Antibody Fv designs against an ArsR-family transcriptional regulator from Salisediminibacterium

Target sequence: MKQTLSILNQKESRSLLANVRDQHAGLRNAADTAAVYKALGDPVRLEILGMLVERRCCKCELVDALDGAASTITHHLSILEKAGLIASSKDGKYTLFHLHADKEKVKQWLRGWM

Starting heavy (HC) and light (LC) chains, each numbered sequentially: VH: QVQLVQSGAEVKKPGASVKVSCRASGYSFTRYDIHWVRQAPGQGLEWMGWSRALFGSTNYTQKFQGRVTLTTDTSINTAYMELSRLRPDDTAVYYCARRKGPSPSEDGFDPWGQGTLVTVSS VL: QSVLTQPPSASGSPGQSVTISCTGTSNDFGDDYYVSWYQHHPGKAPKLMIYEDSKRPSGVPDRFSGSKSGNTASLTVSGLQAEDEADYYCNSEISIPKWVFGGGTKLTVL

Structure prediction before any mutation:
């Protein structure tokens, strides 16, 4: 028995997308979800997250460990903060960065996809 | 307009639980932390904790010792605060408040919900 | 007990200026922590008046100003009006990741 290909018209295609958005919480705010995935899509940012799984760090510790320019590390930290993955707080003179995302989720991401 | 609308007043007996809702509108709910703050009669504001809908992140003060549960439902853009094993000194107005910006490090809470009075009495 | 200390009350006549202080327990408070200020009329939601020590959100009159120097943050309300009568709270993130409110100051307009 051959199956006949049925192409959705525009109304049917829009209805499919509406149903998909209702089924998946991450797709209701796809731009926000995509921003988080873009923030994860960089090797330096993954290494920053790995360090922050273990402990809070100042920018100097991250610069030293990653052998990167301070301005480059600042840029990565800003991307992670705007995605809601990390936060900063002051402790005396130091600005310390720590995970804001759920630690177990971050560990899962760092183990690799699949 | 950016708005937080909370559930109505509750009267509870000691030992019971209460779950206060905070429905968000006018902004991207998943991009911002929601914080919970309470005010007991004759007292000041007391910070309780926060939640972020994306990835289910939460944090709260040790004072509540596992009595508080913060959850979200992104299908209806709503945050919840559940407080269990209620005591009379949990009588307070409970507020939800949004961080001013999407970065958790941005200062300020804006807007606030209208508050939910929870009365705990025998 | 709050680690941010505010006077319990303040007062002024219409048209005058009043300054409400918020003092931290550490000498490094002034440089280490942003302070935000909230106006709270009984029965209403708190309202953000000042953030990042001195910035005013859109819609807040410029007669509200904030500053921070040393171990003390200050909220100044100039040109006092009757509707300014409220409780005022300072707030800061003073340990990771915790927010603390001051004890509050009841402002009376005489």
């Amino acid at each position: 028995m051959k199956q006949t290909l049925s192409i959705l018209n525009q109304k049917e295609s829009r209805s499919l997308l509406a149903n998909v958005r209702d089924q998946h919480a991450g797709l209701r705010n796809a731009a926000d979800t995509a921003a988080v995935y873009k923030a994860l899509g960089d090797p330096v940012r993954l290494e920053i997250l790995g360090m922050l799984v273990e402990r809070r760090c100042c920018k100097c510790e991250l610069v030293d460990a990653l052998d990167g320019a301070a301005s480059t590390i600042t840029h990565h930290l800003s991307i992670l903060e705007k995605a809601g993955l990390i936060a900063s707080s002051k402790d005396g003179k130091y600005t310390l960065f720590h995970l804001h995302a759920d630690k177990e989720k971050v560990k899962q991401w760092l183990r690799g996809w699949m | 307009q950016v708005q937080l609308v909370q559930s109505g007043a509750e009267v509870k007996k000691p030992g019971a639980s209460v779950k206060v809702s905070c429905r968000a509108s006018g902004y991207s709910f998943t991009r911002y932390d929601i914080h919970w703050v309470r005010q007991a009669p004759g007292q000041g504001l007391e910070w309780m904790g926060w939640s972020r809908a994306l990835f289910g992140s939460t944090n709260y003060t040790q004072k509540f010792q596992g009595r508080v549960t913060l959850t979200t439902d992104t299908s209806i853009n709503t945050a919840y605060m559940e407080l269990s094993r209620l005591r009379p000194d949990d009588t307070a107005v409970y507020y939800c408040a949004r961080r001013k910006g999407p970065s958790p490090s941005e200062d300020g809470f804006d807007p606030w919900g209208q508050g939910t009075l929870v009365t705990v009495s025998s | 007990q709050s680690v941010l200390t505010q006077p319990p009350s303040a007062s002024g006549s219409p048209g005058q200026s009043v300054t409400i202080s918020c003092t931290g327990t550490s000498n490094d408070f002034g440089d280490d922590y942003y302070v935000s200020w909230y106006q709270h009329h009984p029965g209403k939601a708190p309202k953000l008046m000042i953030y990042e020590d001195s910035k005013r959100p859109s819609g807040v009159p410029d007669r509200f100003s904030g500053s921070k120097s040393g171990n003390t943050a200050s909220l100044t309300v100039s040109g006092l009006q009757a509707e300014d009568e409220a409780d005022y709270y300072c707030n800061s993130e003073i340990s990771i990741p915790k927010w603390v409110f001051g004890g509050g100051t009841k402002l009376t307009v005489l």

All structures and outcomes here were predicted by computer, and none was tested experimentally.

The first variant combined HC Pro104→Phe in CDR-H3 with LC Asp28→Ser in CDR-L1. The starting design, which served as the initial template, had no reliable pose, so neither residue had known partners. The variant underperformed in silico. It could not be placed reliably either, leaving the drop unexplained.

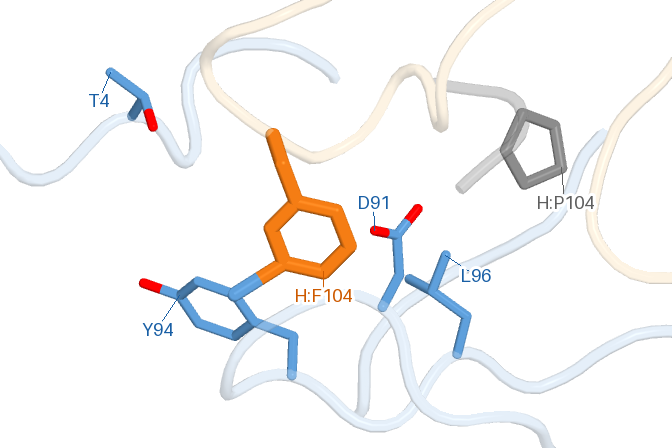
HC Pro104→Phe near target Asp91, Tyr94 and Leu96, with the old binder overlaid on the new pose (old side chain gray, new orange, target blue). Throughout, dashed lines are the polar contacts of just the one model drawn; the description keeps to bonds found in a majority of the models.

HC Arg52→Tyr in CDR-H2 and LC Asp32→Gln in CDR-L1 each replaced a charged residue with no assignable contacts. The pair was predicted to bind more tightly and became the template. A credible pose emerged, with Tyr52 against target Gly84 and His100, and Gln32 hydrogen-bonded to target Asp91 and Gly92. A ring may suit the flat histidine, and a neutral amide avoids repelling Asp91, but the two contributions could not be separated.

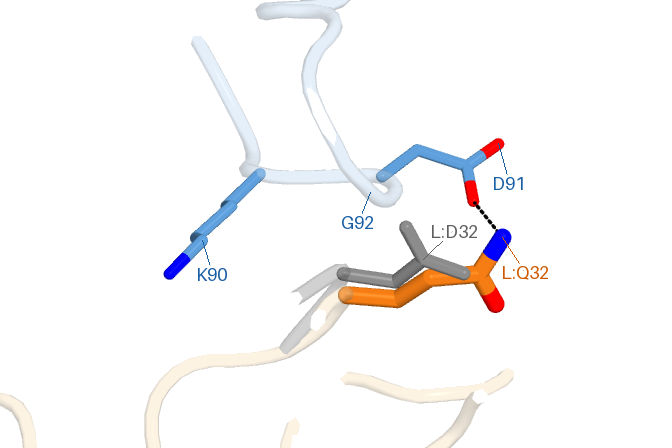
LC Asp32→Gln by target Lys90, Asp91 and Gly92, with the old binder overlaid on the new pose.

In CDR-L3, LC Glu93→Gly was paired with LC Ile96→Asp. Glu93 had hydrogen-bonded to target Ser89, while Ile96 lay against target Arg56, Ser89 and His98, its backbone bonded to Arg56. The modelled interaction got weaker, and the pose became uncertain. Losing both a hydrogen-bonding side chain and a nonpolar surface probably loosened the hold on this strand region.

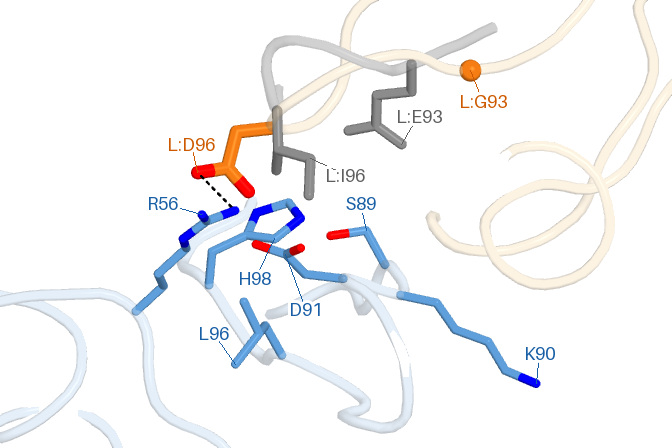
LC Glu93→Gly and Ile96→Asp with target Arg56, Ser89 and His98.

HC Trp50→Phe and HC Tyr52→Phe altered two CDR-H2 rings that rested on target His100, with Tyr52 also meeting Gly84. This variant scored far below the template and had no dependable pose. Aromatic character alone was apparently insufficient, so the larger indole, the tyrosine hydroxyl or both may have mattered.

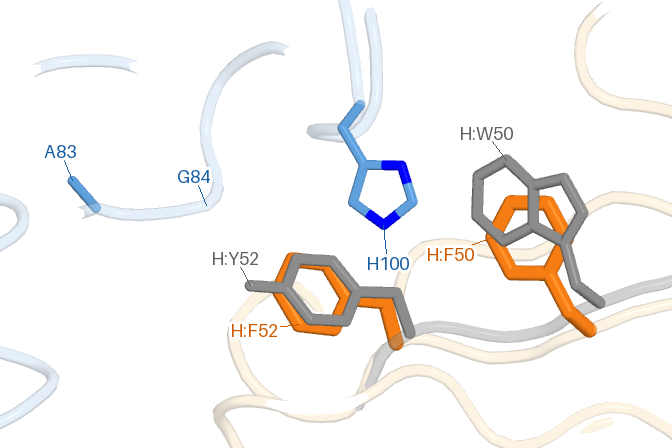
HC Trp50→Phe and Tyr52→Phe near target Gly84 and His100.

HC Ser57→Phe in CDR-H2 came with HC Ser105→Arg in CDR-H3. Ser57 had bonded to the backbone of target His100 and touched Ala101 and Asp102, while Ser105 had bonded to target Glu81 and Ser88. The swaps were predicted to diminish binding sharply. No clear pose remained, perhaps because bulky side chains could not fit where small hydroxyls had approached the target backbone.

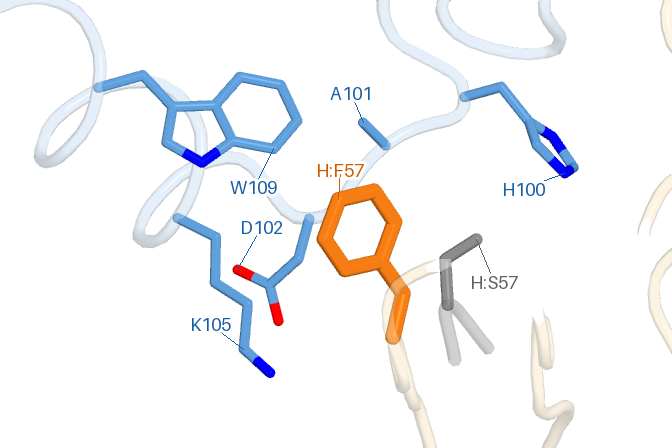
HC Ser57→Phe beside target His100, Ala101 and Asp102.

Another variant carried HC Tyr52→His and LC Pro97→Asp. Tyr52 had covered target Gly84 and His100, whereas Pro97, in CDR-L3, only grazed target Arg56 and His98. It underperformed badly in silico, and its placement was uncertain. Histidine may have covered too little surface, or removing proline may have relaxed a useful loop shape.

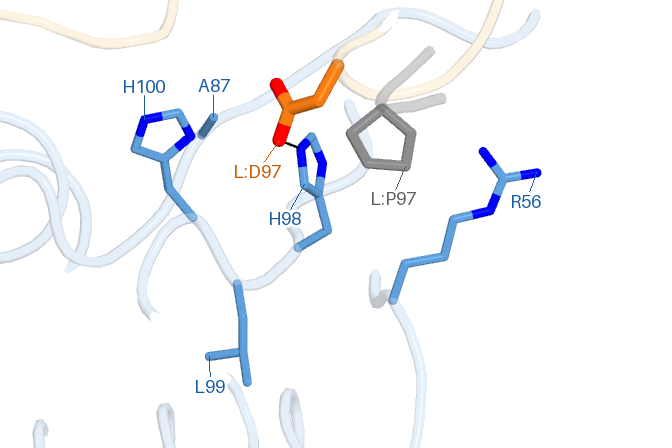
LC Pro97→Asp near target Arg56 and His98.

HC Ser57→Thr and HC Pro104→Val introduced two small branched residues. Ser57 had bonded to the target's His100 backbone, and Pro104 had leaned on target Glu81, Ala87 and His100. The modelled interaction got stronger, and both swaps entered the template. Thr57 bonded to the backbones of His100 and Asp102, while Val104 paired backbone to backbone with target Ser88 and lay along Ser89 and Lys90. Unlike proline, valine has a backbone NH and favors extended conformations, which plausibly suited this strand. Elsewhere, HC Ser28 gained a bond to target Asp32 and HC Tyr52 one to the Gly84 backbone, although HC Phe55 left Gly84.

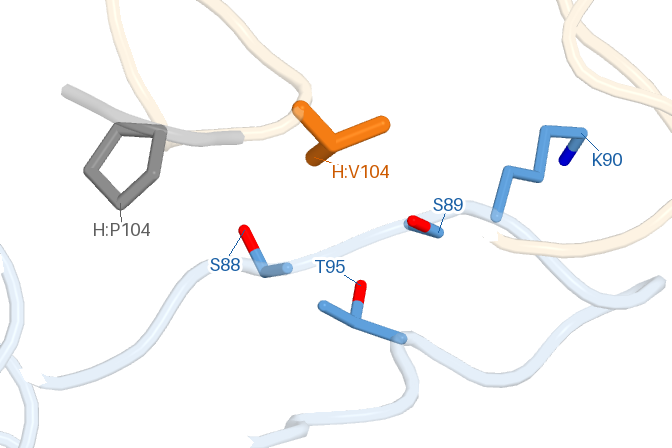
HC Pro104→Val along target Ser88, Ser89 and Lys90, with the old binder overlaid on the new pose.

Two charge-preserving swaps, HC Arg31→Lys and HC Asp33→Glu, were made in CDR-H1. Arg31 had formed a salt bridge with target Asp32 and bonded to the Lys82 backbone, while Asp33 had bonded to target His100. The variant was predicted to bind more weakly. Glu33 kept its partner, but Lys31 merely touched Asp32, and HC Thr57 lost its bond to Asp102. Arginine's broad guanidinium group may bridge two sites better than lysine's single amine.

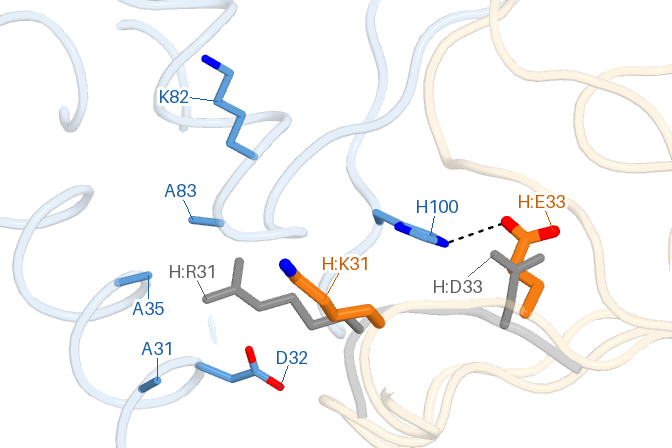
HC Arg31→Lys and Asp33→Glu with target Asp32, Lys82 and His100.

HC Trp50→Lys and LC Tyr34→Arg exchanged rings for positive charges. Trp50 had rested on target His100, and Tyr34, in CDR-L1, on target Lys90. Predicted binding weakened greatly, and no trustworthy pose was found. Both flat packing surfaces were gone, and Arg34 may also have repelled Lys90.

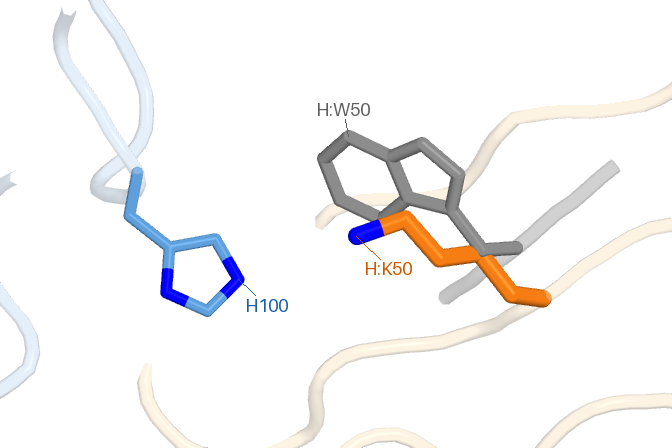
HC Trp50→Lys next to target His100.

HC Asp33→Glu was then combined with HC Phe55→Leu. Asp33 had bonded to target His100. Phe55, in CDR-H2, had occupied a hydrophobic patch of target Val36, Leu85, Ala101 and Trp109, with a backbone bond to Lys105. The result scored far below the template and lacked a settled pose. Leucine may have underfilled the patch while the longer glutamate disturbed the fit around His100.

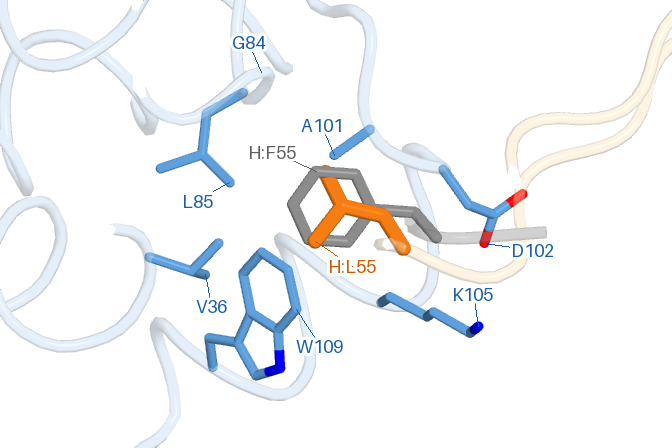
HC Phe55→Leu among target Val36, Leu85, Ala101 and Trp109.

HC Phe55→Leu, again at the hydrophobic patch, was also tried with HC Asp110→Gly, at a CDR-H3 position with no lasting target contact. This pair underperformed in silico, though a pose survived. Leu55 still met target Val36, Leu85 and Ala101 but lost Trp109 and Lys105. HC Tyr52 and Thr57 each lost a hydrogen bond, and new packing by HC Thr30 and Leu54 on the target's Asn29–Val36 stretch apparently did not compensate. Both Leu55 variants suggested a need for the larger ring, although neither isolated it.

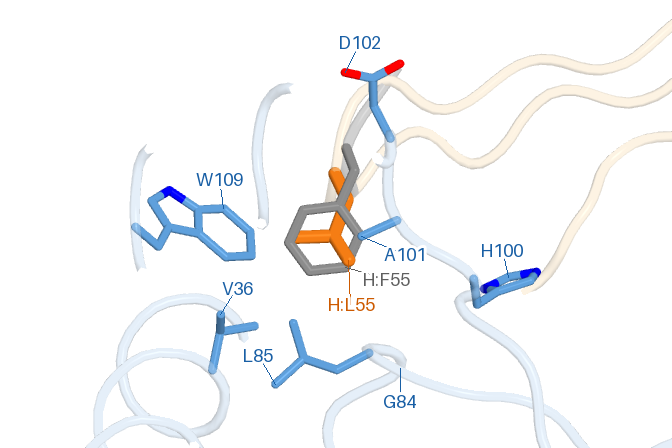
HC Phe55→Leu with target Val36, Leu85, Ala101 and Trp109.

HC Asp33→Glu, at the His100 contact, was paired with LC Asp31→Gly in CDR-L1, where the aspartate only brushed target Lys90 and Gly92. The swaps were predicted to diminish binding. Glu33 still bonded to His100 and Gly31 remained peripheral, but HC Phe55, Thr57 and Val104 each lost a hydrogen bond. The longer acid may have nudged the heavy chain out of position, though added flexibility from glycine could also have contributed.

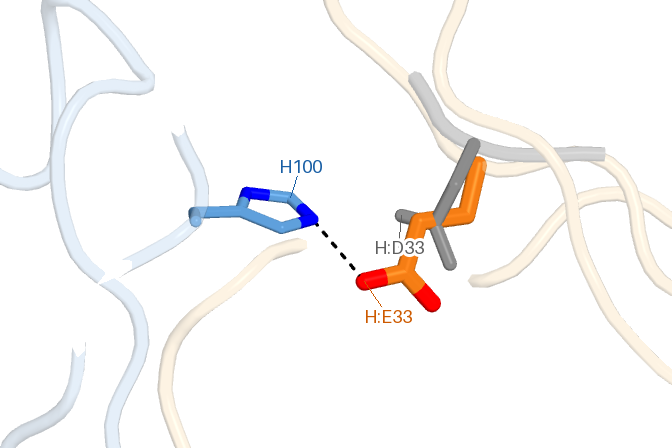
HC Asp33→Glu beside target His100.

HC Lys100→Gln and HC Gly108→Trp changed two CDR-H3 residues that made no persistent contact with the target. The variant outperformed the template in silico and replaced it. Neither new residue engaged the target steadily, and the only gain was HC Thr30 packing on target Asn29. The contacts did not explain the improvement, although an effect on loop shape was possible.

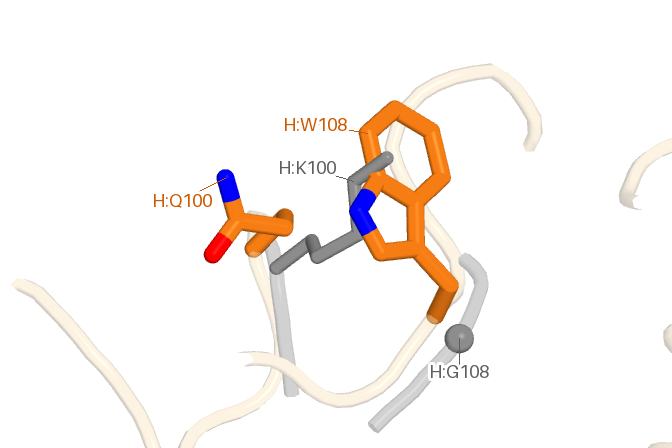
HC Lys100→Gln and Gly108→Trp, with no target residue close enough to be drawn.

HC Arg31→Lys and HC Asp33→Glu were repeated on this template, where Arg31 touched target Asp32 and bonded to the Lys82 backbone, and Asp33 bonded to target His100. The modelled interaction got much weaker. Lys31 scarcely reached either partner. Glu33 held His100, but HC Trp50 lost its packing there, and HC Thr57 and Val104 each lost a hydrogen bond. Every Glu33 variant had fared worse, suggesting that length mattered, though that swap was never made alone.

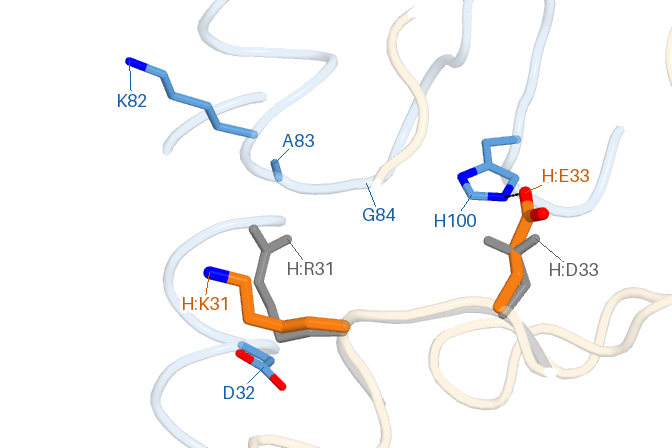
HC Arg31→Lys and Asp33→Glu near target Asp32, Lys82 and His100.

HC Thr57→Asn was combined with LC Gln32→Asp, which restored the starting residue. Thr57 had bonded to the backbones of target His100 and Asp102, and Gln32 to that of target Gly92. The variant scored about level with the template, which was retained. Asn57 kept the His100 bond and packed on Asp102, while LC Asp32 kept the backbone pairing with Gly92. Both positions seemed to tolerate these polar alternatives, hinting that Tyr52 had mattered more than Gln32 in the earlier gain.

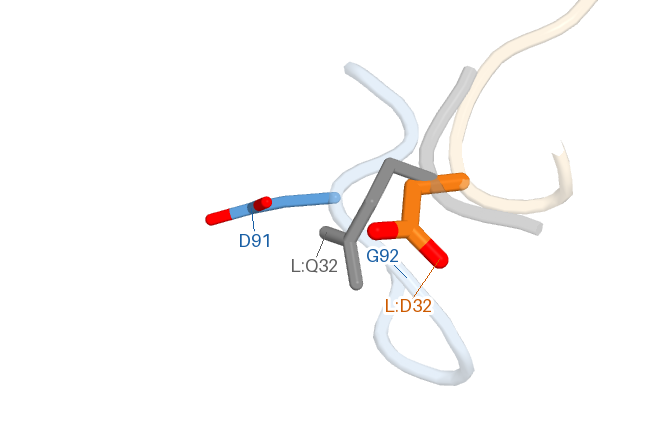
LC Gln32→Asp next to target Asp91 and Gly92.

The best design overall carried HC Arg52→Tyr, Ser57→Thr, Lys100→Gln, Pro104→Val and Gly108→Trp, plus LC Asp32→Gln. It scored far above the starting design, with a moderately confident predicted interface.

Final sequences: VH: QVQLVQSGAEVKKPGASVKVSCRASGYSFTRYDIHWVRQAPGQGLEWMGWSYALFGTTNYTQKFQGRVTLTTDTSINTAYMELSRLRPDDTAVYYCARRQGPSVSEDWFDPWGQGTLVTVSS VL: QSVLTQPPSASGSPGQSVTISCTGTSNDFGDQYYVSWYQHHPGKAPKLMIYEDSKRPSGVPDRFSGSKSGNTASLTVSGLQAEDEADYYCNSEISIPKWVFGGGTKLTVL

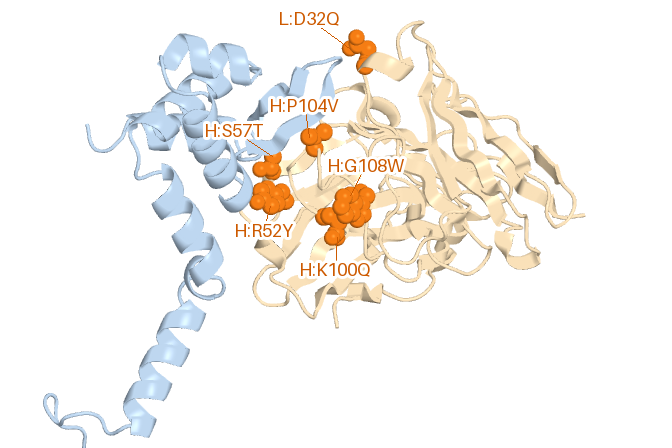
The whole final complex, with the target pale blue, the binder pale orange and side chains that differ from the start as orange spheres.

Although the swaps always came in pairs, the predictions favored a consistent arrangement. Target His100 was best surrounded by HC Trp50, Tyr52 and the short acid Asp33, with a small polar residue at HC 57 bonding to the neighboring backbone. The hydrophobic patch around target Val36 and Trp109 suited the ring of HC Phe55, and HC Arg31 spanned target Asp32 and Lys82. Along the target's Ser88–Gly92 stretch, the models favored backbone pairing by HC Val104 and LC Gln32, a hydrogen bond from LC Glu93, and packing by LC Tyr34 and Ile96. They argued against shrinking or charging the interface rings, adding bulk at HC 57 and 105, and assuming that Arg→Lys or Asp→Glu would be harmless.